How do you grip a helix that is crowded with charge at one end and carries greasy aromatic rings at the other? That is the problem posed by this site on methylated-DNA--protein-cysteine methyltransferase, a DNA repair enzyme, here from Actinomycetes. All structures and outcomes below are computed predictions, plausible but unverified by experiment.

Target: MRLLVSSPVGALGVHVEAGTVVGVRFGATAGTSEPHPVRDELNAYFAGALTSFTTPMEFRGGSAFERAVWAEIAQIPYGETVTYGQIATALGDPGAARAVGTACNHNPLPVVVACHRVVGAGGKMVGFGGGLDRKRRLLELEARVTFQRSWG

Starting minibinder: MNDLEKLDLRAFLVRVKRTEDETGLSPADKRAFRKEAQKYIAIADQMNDEERRDFQMVLALIA

Predicted structure:
């Protein structure tokens, strides 16, 4: 099943197999608009009401290294960022920051697995599979929600 | 504001509020944050209503 989901960062294409999310794409032009739990979560995320996805998801493909990077990215809390070097160190290979960046750009489940939360040293925007403008918008959303929730 | 400026503003607002929540804002903190706020004051006419409201809340904290 392929869903078309409207969002502030453009239309998202979501590939679902047997209830599991197996792909997310920016700039989608085709898909069904039928109800689905992942559509509800994406709508809630962009409305600022959801900070953690619960829809089942699976990485299809990717090297062992890439899957390890994506699993580490999945642990970054909402509204927080880590550096490419921090991910590399967490994986036991502190010299691999560039390879981590390449793996981030190959993330098959952007938004749901939050590779936008990985940044360069000093918060520098280095790359993102959906383009830097989308990355900035996702980070701005999460910062805005974090701020507004801190006021109670 | 462009997307970079919007993100920079939001990062500043979060940092001030987080500092208040975790440690409180000393007079020195307020002076440093007011100095940093000057660049956002200079472009306040480019903020949308939500950005302006949130910025004004922070300005009150660091007054």
């Amino acid at each position: 099943m392929r869903l078309l989901v409207s969002s502030p960062v453009g239309a998202l294409g979501v590939h679902v197999e047997a209830g599991t999310v197996v792909g997310v794409r920016f700039g989608a032009t085709a898909g069904t608009s039928e109800p689905h739990p992942v559509r509800d979560e994406l709508n809630a995320y962009f409305a600022g009401a959801l900070t953690s996805f619960t829809t089942p998801m699976e990485f299809r493909g990717g090297s062992a290294f890439e899957r390890a990077v994506w699993a580490e990215i999945a642990q970054i809390p909402y509204g927080e960022t880590v550096t490419y070097g921090q991910i590399a160190t967490a994986l036991g290979d502190p010299g691999a920051a560039r390879a981590v960046g390449t793996a981030c750009n190959h993330n098959p489940l952007p938004v749901v697995v939050a590779c936008h939360r990985v940044v360069g040293a000093g918060g520098k925007m280095v790359g993102f599979g959906g383009g830097l403008d989308r990355k900035r918008r996702l980070l701005e959303l999460e910062a805005r929600v974090t701020f507004q929730r801190s006021w109670g | 504001m462009n997307d970079l400026e919007k993100l920079d503003l939001r990062a500043f607002l979060v940092r001030v509020k987080r500092t208040e929540d975790e440690t409180g804002l000393s007079p020195a903190d307020k002076r440093a944050f007011r100095k940093e706020a000057q660049k956002y004051i200079a472009i306040a006419d480019q903020m949308n209503d939500e950005e302006r409201r949130d910025f004004q809340m922070v300005l009150a904290l660091i007054a």

The 63-residue binder meets the site with its first and third helices; residues numbered above 63 are the target's. In each round, a script mutates the running best.

## Round 1

Q: Binder Arg10 forms a salt bridge with target Glu140 beside Arg144, and Asp21 grazes Ser150. Does R10K+D21E improve predicted binding?

A: No, it falls sharply, and no reliable pose emerges. Both mutations preserve charge, so side-chain shape probably matters.

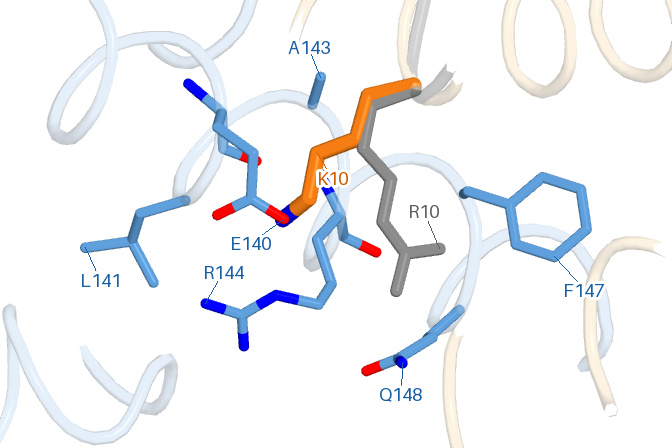
R10K overlaid on the earlier pose near target Glu140 and Arg144, with the old side chain gray, the new orange and target residues blue. Only one of the repeated predictions is pictured each time, with dashes for its possible hydrogen bonds; the discussion ignores those that don't recur across predictions.

## Round 2

Q: Binder Leu4 only brushes target Arg136. Verdict on L4Q?

A: Predicted to be detrimental. Gln4 hydrogen-bonds to the backbone of target Gly123 and Met125, but binder Asp3 switches its salt bridge from Arg137 to Arg136, and Arg10 loses Glu140. The rearrangement may cost more than it gains.

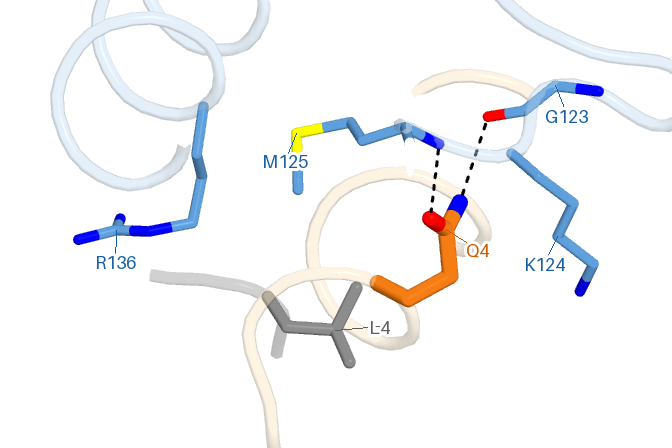
L4Q with target Gly123, Lys124, Met125 and Arg136.

## Round 3

Q: On the binder's third helix, Arg53 skims target Gln148, while Asp54 hydrogen-bonds to it and touches Phe147. Is R53H+D54Y worth it?

A: Probably not; predicted binding plunges. The pose is uncertain, but tyrosine may be too bulky to replace Asp54.

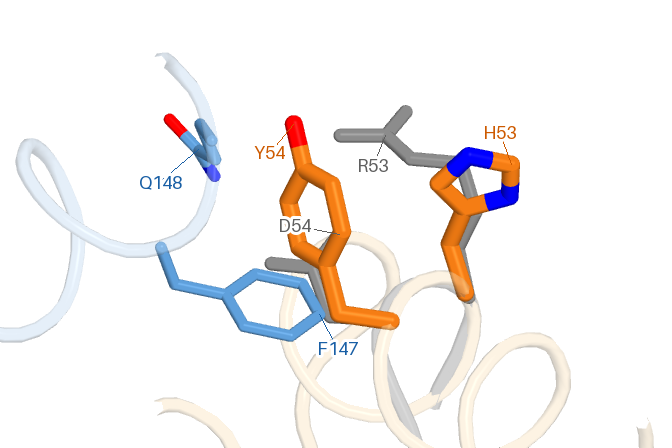
R53H+D54Y overlaid on the earlier pose, with target Phe147 and Gln148.

## Round 4

Q: Binder Asp3 pairs with target Arg137, Lys17 lies against Phe147, Ser150 and Trp151, and Arg53 and Asp54 face Gln148. True or false: D3Q+K17T+R53H+D54H weakens predicted binding.

A: True, greatly. No convincing complex forms, perhaps because polar contacts on both helices change together.

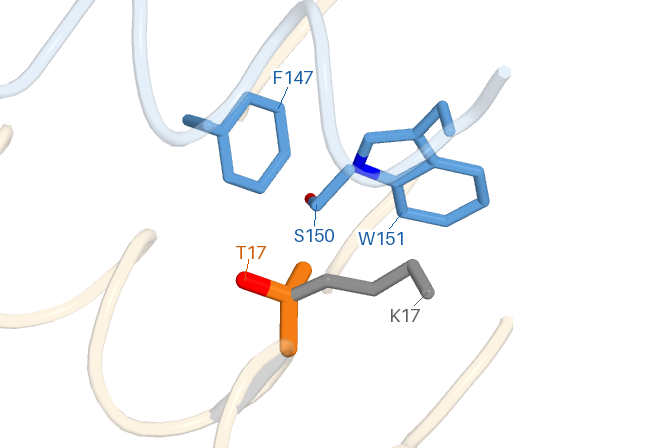
K17T superimposed near target Phe147, Ser150 and Trp151.

## Round 5

Q: Binder Leu7 nestles among target Arg136, Leu139 and Glu140, and Leu13 touches Phe147. Claim: L7R+L13V roughly matches the running best in predicted binding. True or false?

A: False; it does far worse, with no dependable pose. Arginine beside Arg136 may be repelled, and valine may fall short of Phe147.

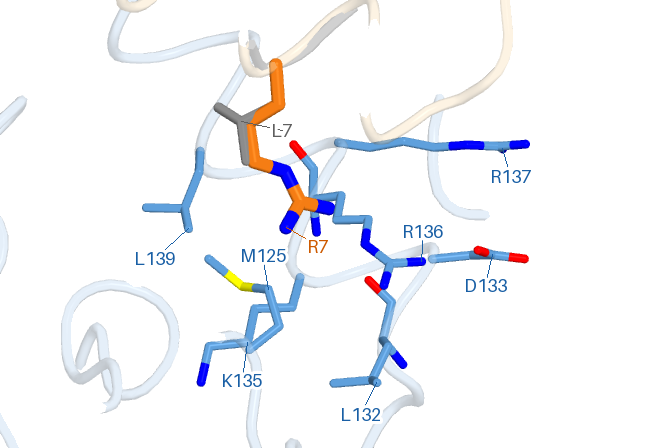
L7R superimposed near target Arg136 and Leu139.

## Round 6

Q: Binder Asp3, Leu13 and Met57 meet target Arg137, Phe147 and Trp151 respectively, while Asp21 grazes Ser150. Would D3H+L13M+D21T+M57E make modelled binding worse or better?

A: Much worse, and the placement is unresolved. Losing a salt bridge and putting an acid against tryptophan could both contribute.

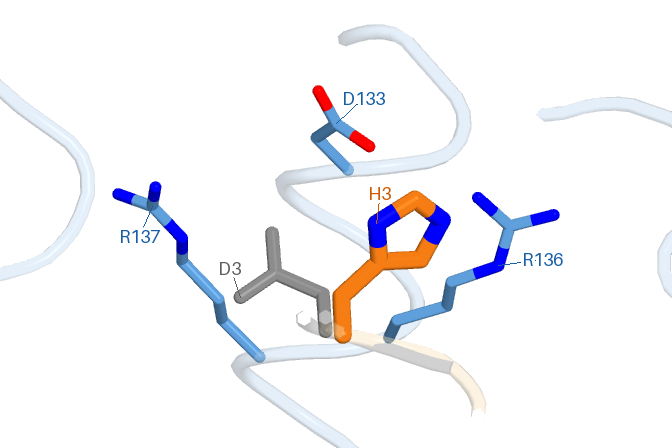
D3H superimposed near target Asp133, Arg136 and Arg137.

## Round 7

Q: Binder Leu7 and Arg10 contact target Glu140, Lys17 meets the aromatic rings, and Glu50 hydrogen-bonds to Gln148. Does L7K+R10K+K17R+E50V improve predicted binding?

A: No, it drops steeply, leaving no trustworthy pose. Lysine may suit Leu7's niche poorly, and valine's side chain cannot hydrogen-bond.

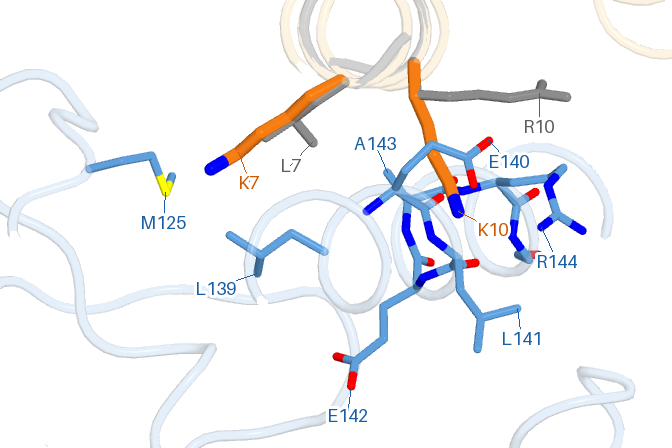
L7K+R10K superimposed near target Leu139, Glu140 and Arg144.

## Round 8

Q: Binder Val58 and Leu61 cover target Phe147 and Trp151, Asp3 pairs with Arg137, and Arg53 skims Gln148. Verdict on D3A+R53E+V58K+L61D?

A: Strongly detrimental in the prediction. The binder finds no clear position, plausibly because charges replace the rings' greasy cover.

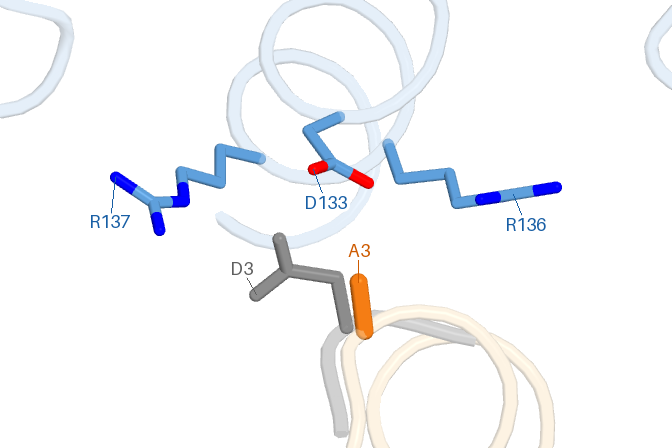
D3A superimposed near target Asp133, Arg136 and Arg137.

## Round 9

Q: Met57, on the binder's third helix, rests against target Trp151. Is M57K worth it?

A: Probably, yes. A gain in binding is predicted, and this becomes the running best. Lys57 still touches Trp151, while binder Lys17 loses its hydrogen bond to the Ser150 backbone. A positive charge near an aromatic ring can be favorable, though the contacts don't establish that here.

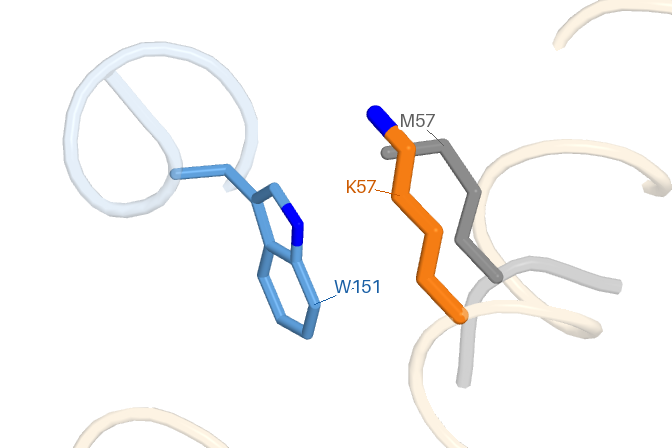
M57K with target Trp151.

## Round 10

Q: Binder Asp3, Leu7 and Arg10 line the target's charged stretch, and Asp54 bonds to Gln148. True or false: D3E+L7K+R10V+D54H weakens predicted binding.

A: True, severely. With no credible pose to inspect, disrupted packing along the first helix is only a guess.

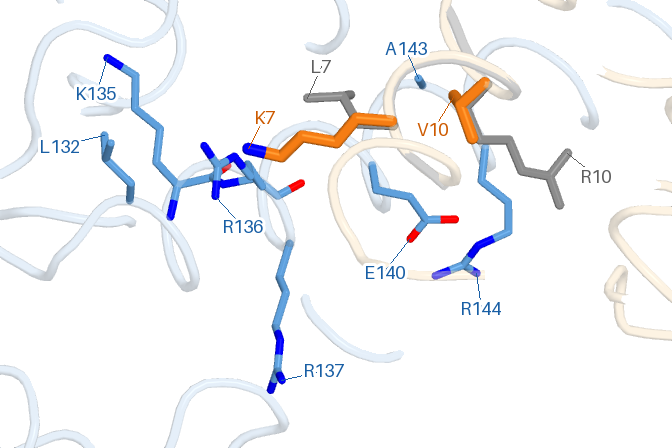
L7K+R10V superimposed near target Arg136, Glu140 and Arg144.

## Round 11

Q: Binder Asp3, Arg10 and Asp54 bond to target Arg137, Glu140 and Gln148; second-helix Ala44 has no lasting contact. Claim: D3E+R10Y+A44S+D54E leaves predicted binding about equal. True or false?

A: False; the variant fares far worse. Its placement is uncertain, so contacts cannot identify the cause.

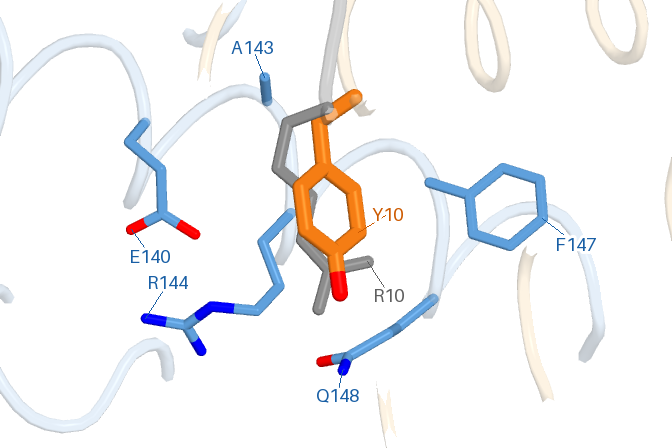
R10Y with target Glu140, Ala143, Arg144 and Phe147.

## Round 12

Q: Binder Lys57 leans on target Trp151. Would K57Q make modelled binding worse or better?

A: Much worse. Gln57 keeps that contact, and binder Lys17 regains its bond to Ser150. Glutamine offers neither lysine's charge nor methionine's greasiness, which may matter, but the contacts don't explain so large a fall.

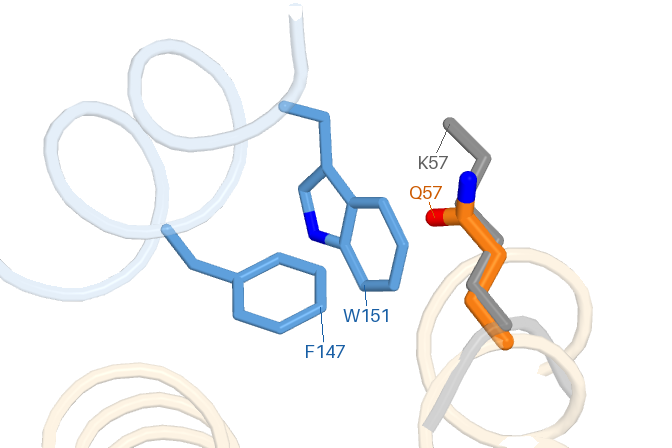
K57Q with target Phe147 and Trp151.

## Round 13

Q: Binder Asp3 and Arg10 pair with target Arg137 and Glu140, while Glu20 and Ala28 lack steady partners. Does D3E+R10Y+E20H+A28G improve predicted binding?

A: No, it stays about the same, and the running best stands. Tyr10 lies against target Ala143, Arg144 and Phe147, while Glu3 loses the salt bridge and sits near like-charged Glu140. Gains and losses may cancel.

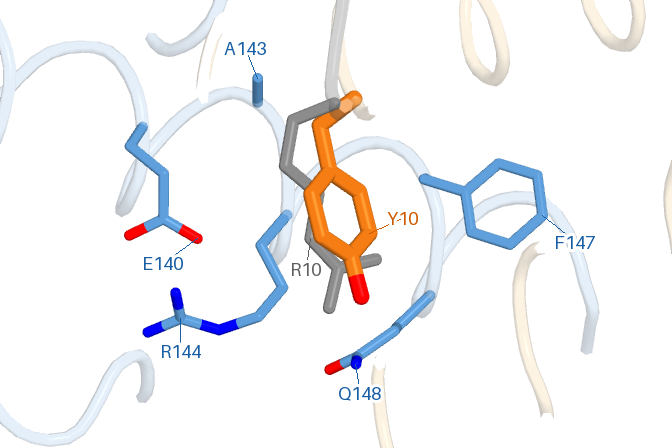
R10Y with target Glu140, Ala143, Arg144 and Phe147.

## Round 14

Q: Binder Asp3 pairs with target Arg137 but also sits near negative Asp133. Verdict on D3S?

A: Predicted to be neutral, and it is not kept. Ser3 hydrogen-bonds to Asp133 and touches Arg136. Turning a repulsion into a bond may offset the lost salt bridge.

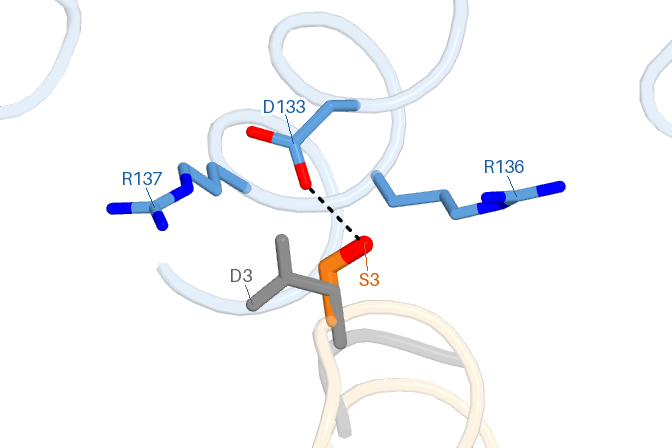
D3S with target Asp133, Arg136 and Arg137.

## Round 15

Q: Binder Leu13 and Val14 touch target Phe147, Glu50 bonds to Gln148, and Leu61 covers Trp151. Is L13I+V14I+E50I+L61A worth it?

A: Probably not; binding is predicted to fall a long way. No firm pose appears, suggesting that greasiness alone cannot replace a close fit and a hydrogen bond.

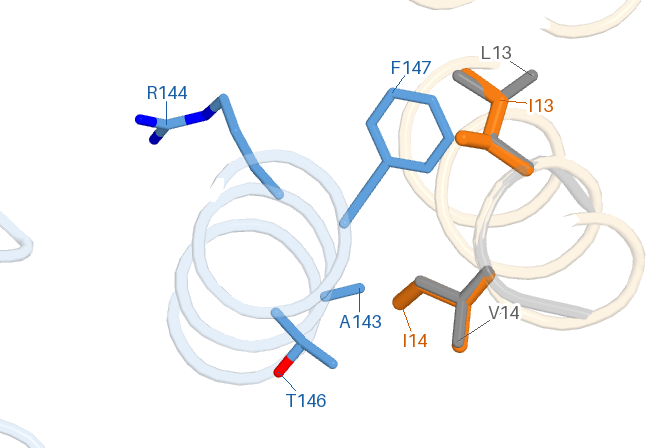
L13I+V14I superimposed near target Ala143, Thr146 and Phe147.

## Round 16

Q: Binder Leu13, Lys17 and Val58 surround target Phe147, and Arg10 pairs with Glu140. True or false: R10Q+L13Q+K17W+V58F weakens predicted binding.

A: True, by a wide margin. The complex is poorly defined; two large new rings may crowd Phe147 while Gln13 makes its surroundings more polar.

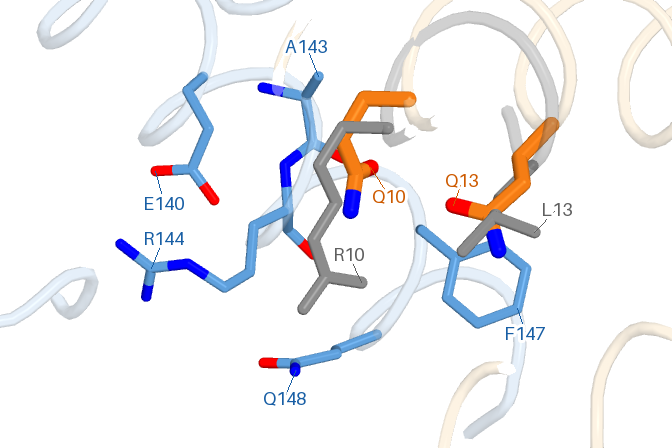
R10Q+L13Q superimposed near target Glu140, Arg144 and Phe147.

## Round 17

Q: Binder Leu4 brushes target Arg136, and Arg10 pairs with Glu140 beside positive Arg144. Claim: L4Q+R10Y and the running best are predicted to bind about equally. True or false?

A: False; the variant does far better and becomes the running best. Gln4 hydrogen-bonds to target Arg136, Tyr10 settles against Ala143, Arg144 and Phe147, and binder Val14 now reaches Thr146. Tyrosine likely adds packing while removing the repulsion from Arg144. L4Q alone hurt earlier, and R10Y is never tested alone, so the two may depend on each other.

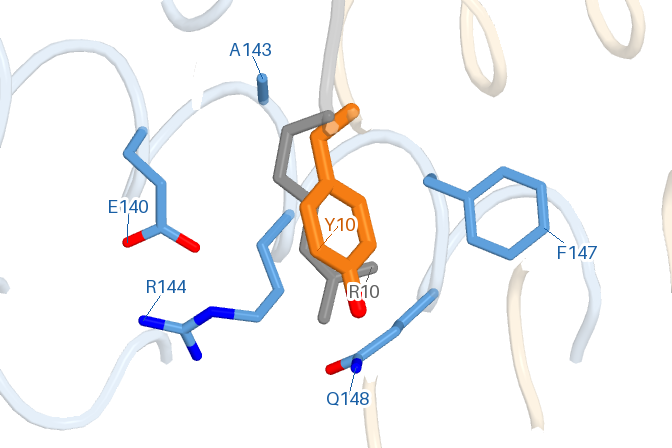
R10Y with target Glu140, Ala143, Arg144 and Phe147.

## Round 18

Q: Binder Ala11 grazes target Ala143, Lys57 rests on Trp151, and Ala44 and Glu51 have no steady partners. Would A11Q+A44S+E51Q+K57M make modelled binding worse or better?

A: Better, and all four are kept. Contacts are essentially unchanged and don't explain the gain. Lysine beat methionine in round 9, so the reversal cannot simply take the credit.

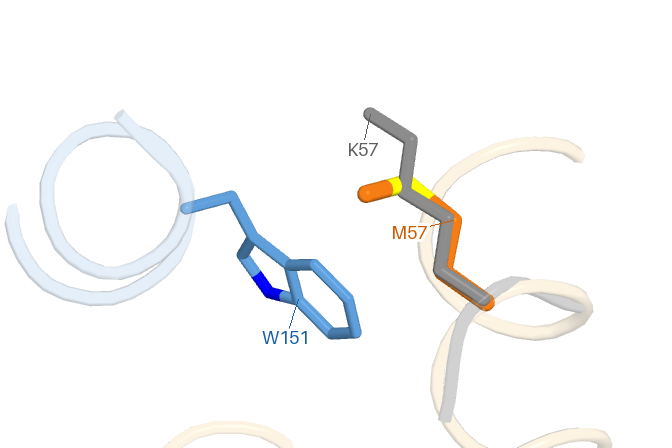
K57M with target Trp151.

## What this target wants

The overall best design carries L4Q+R10Y+A11Q+A44S+E51Q. It has a confidently modelled interface and is predicted to bind far better than the start.

Final sequence: MNDQEKLDLYQFLVRVKRTEDETGLSPADKRAFRKEAQKYIAISDQMNDEQRRDFQMVLALIA

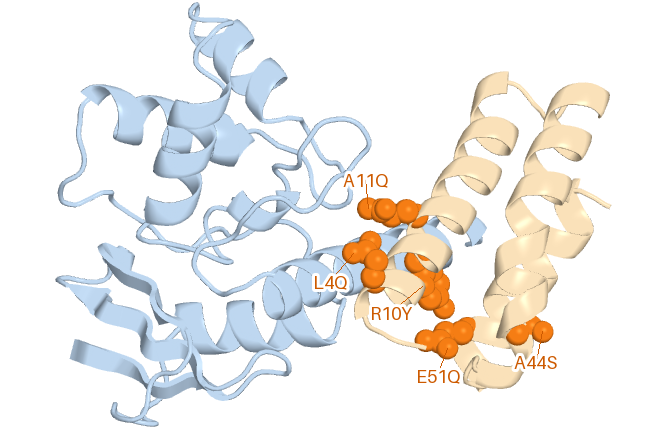
The final complex, with the target pale blue, the binder pale orange and side chains that differ from the start as orange spheres.

At the charged end, the predictions favor a hydrophobic Leu7 on the binder, with polar partners nearby. Position 3 accepts aspartate for target Arg137 or serine for Asp133. Binder Gln4, bonding to Arg136, is favored together with an aromatic Tyr10 lying across Ala143, Arg144 and Phe147.

At the aromatic end, they favor a fitted, mostly greasy cover: binder Leu13, Val14 and Val58 around target Phe147, Leu61 and methionine or lysine at 57 against Trp151, and the long Lys17 spanning both rings. Binder Glu50 and Asp54 supply hydrogen bonds to target Gln148.

The predictions argue against glutamine at 57 and against Gln4 on its own. Variants that put charge at 7, 58 or 61, or replace Leu13, Lys17, Glu50 or Asp54, also fare badly, though each carries several mutations, so individual blame remains uncertain.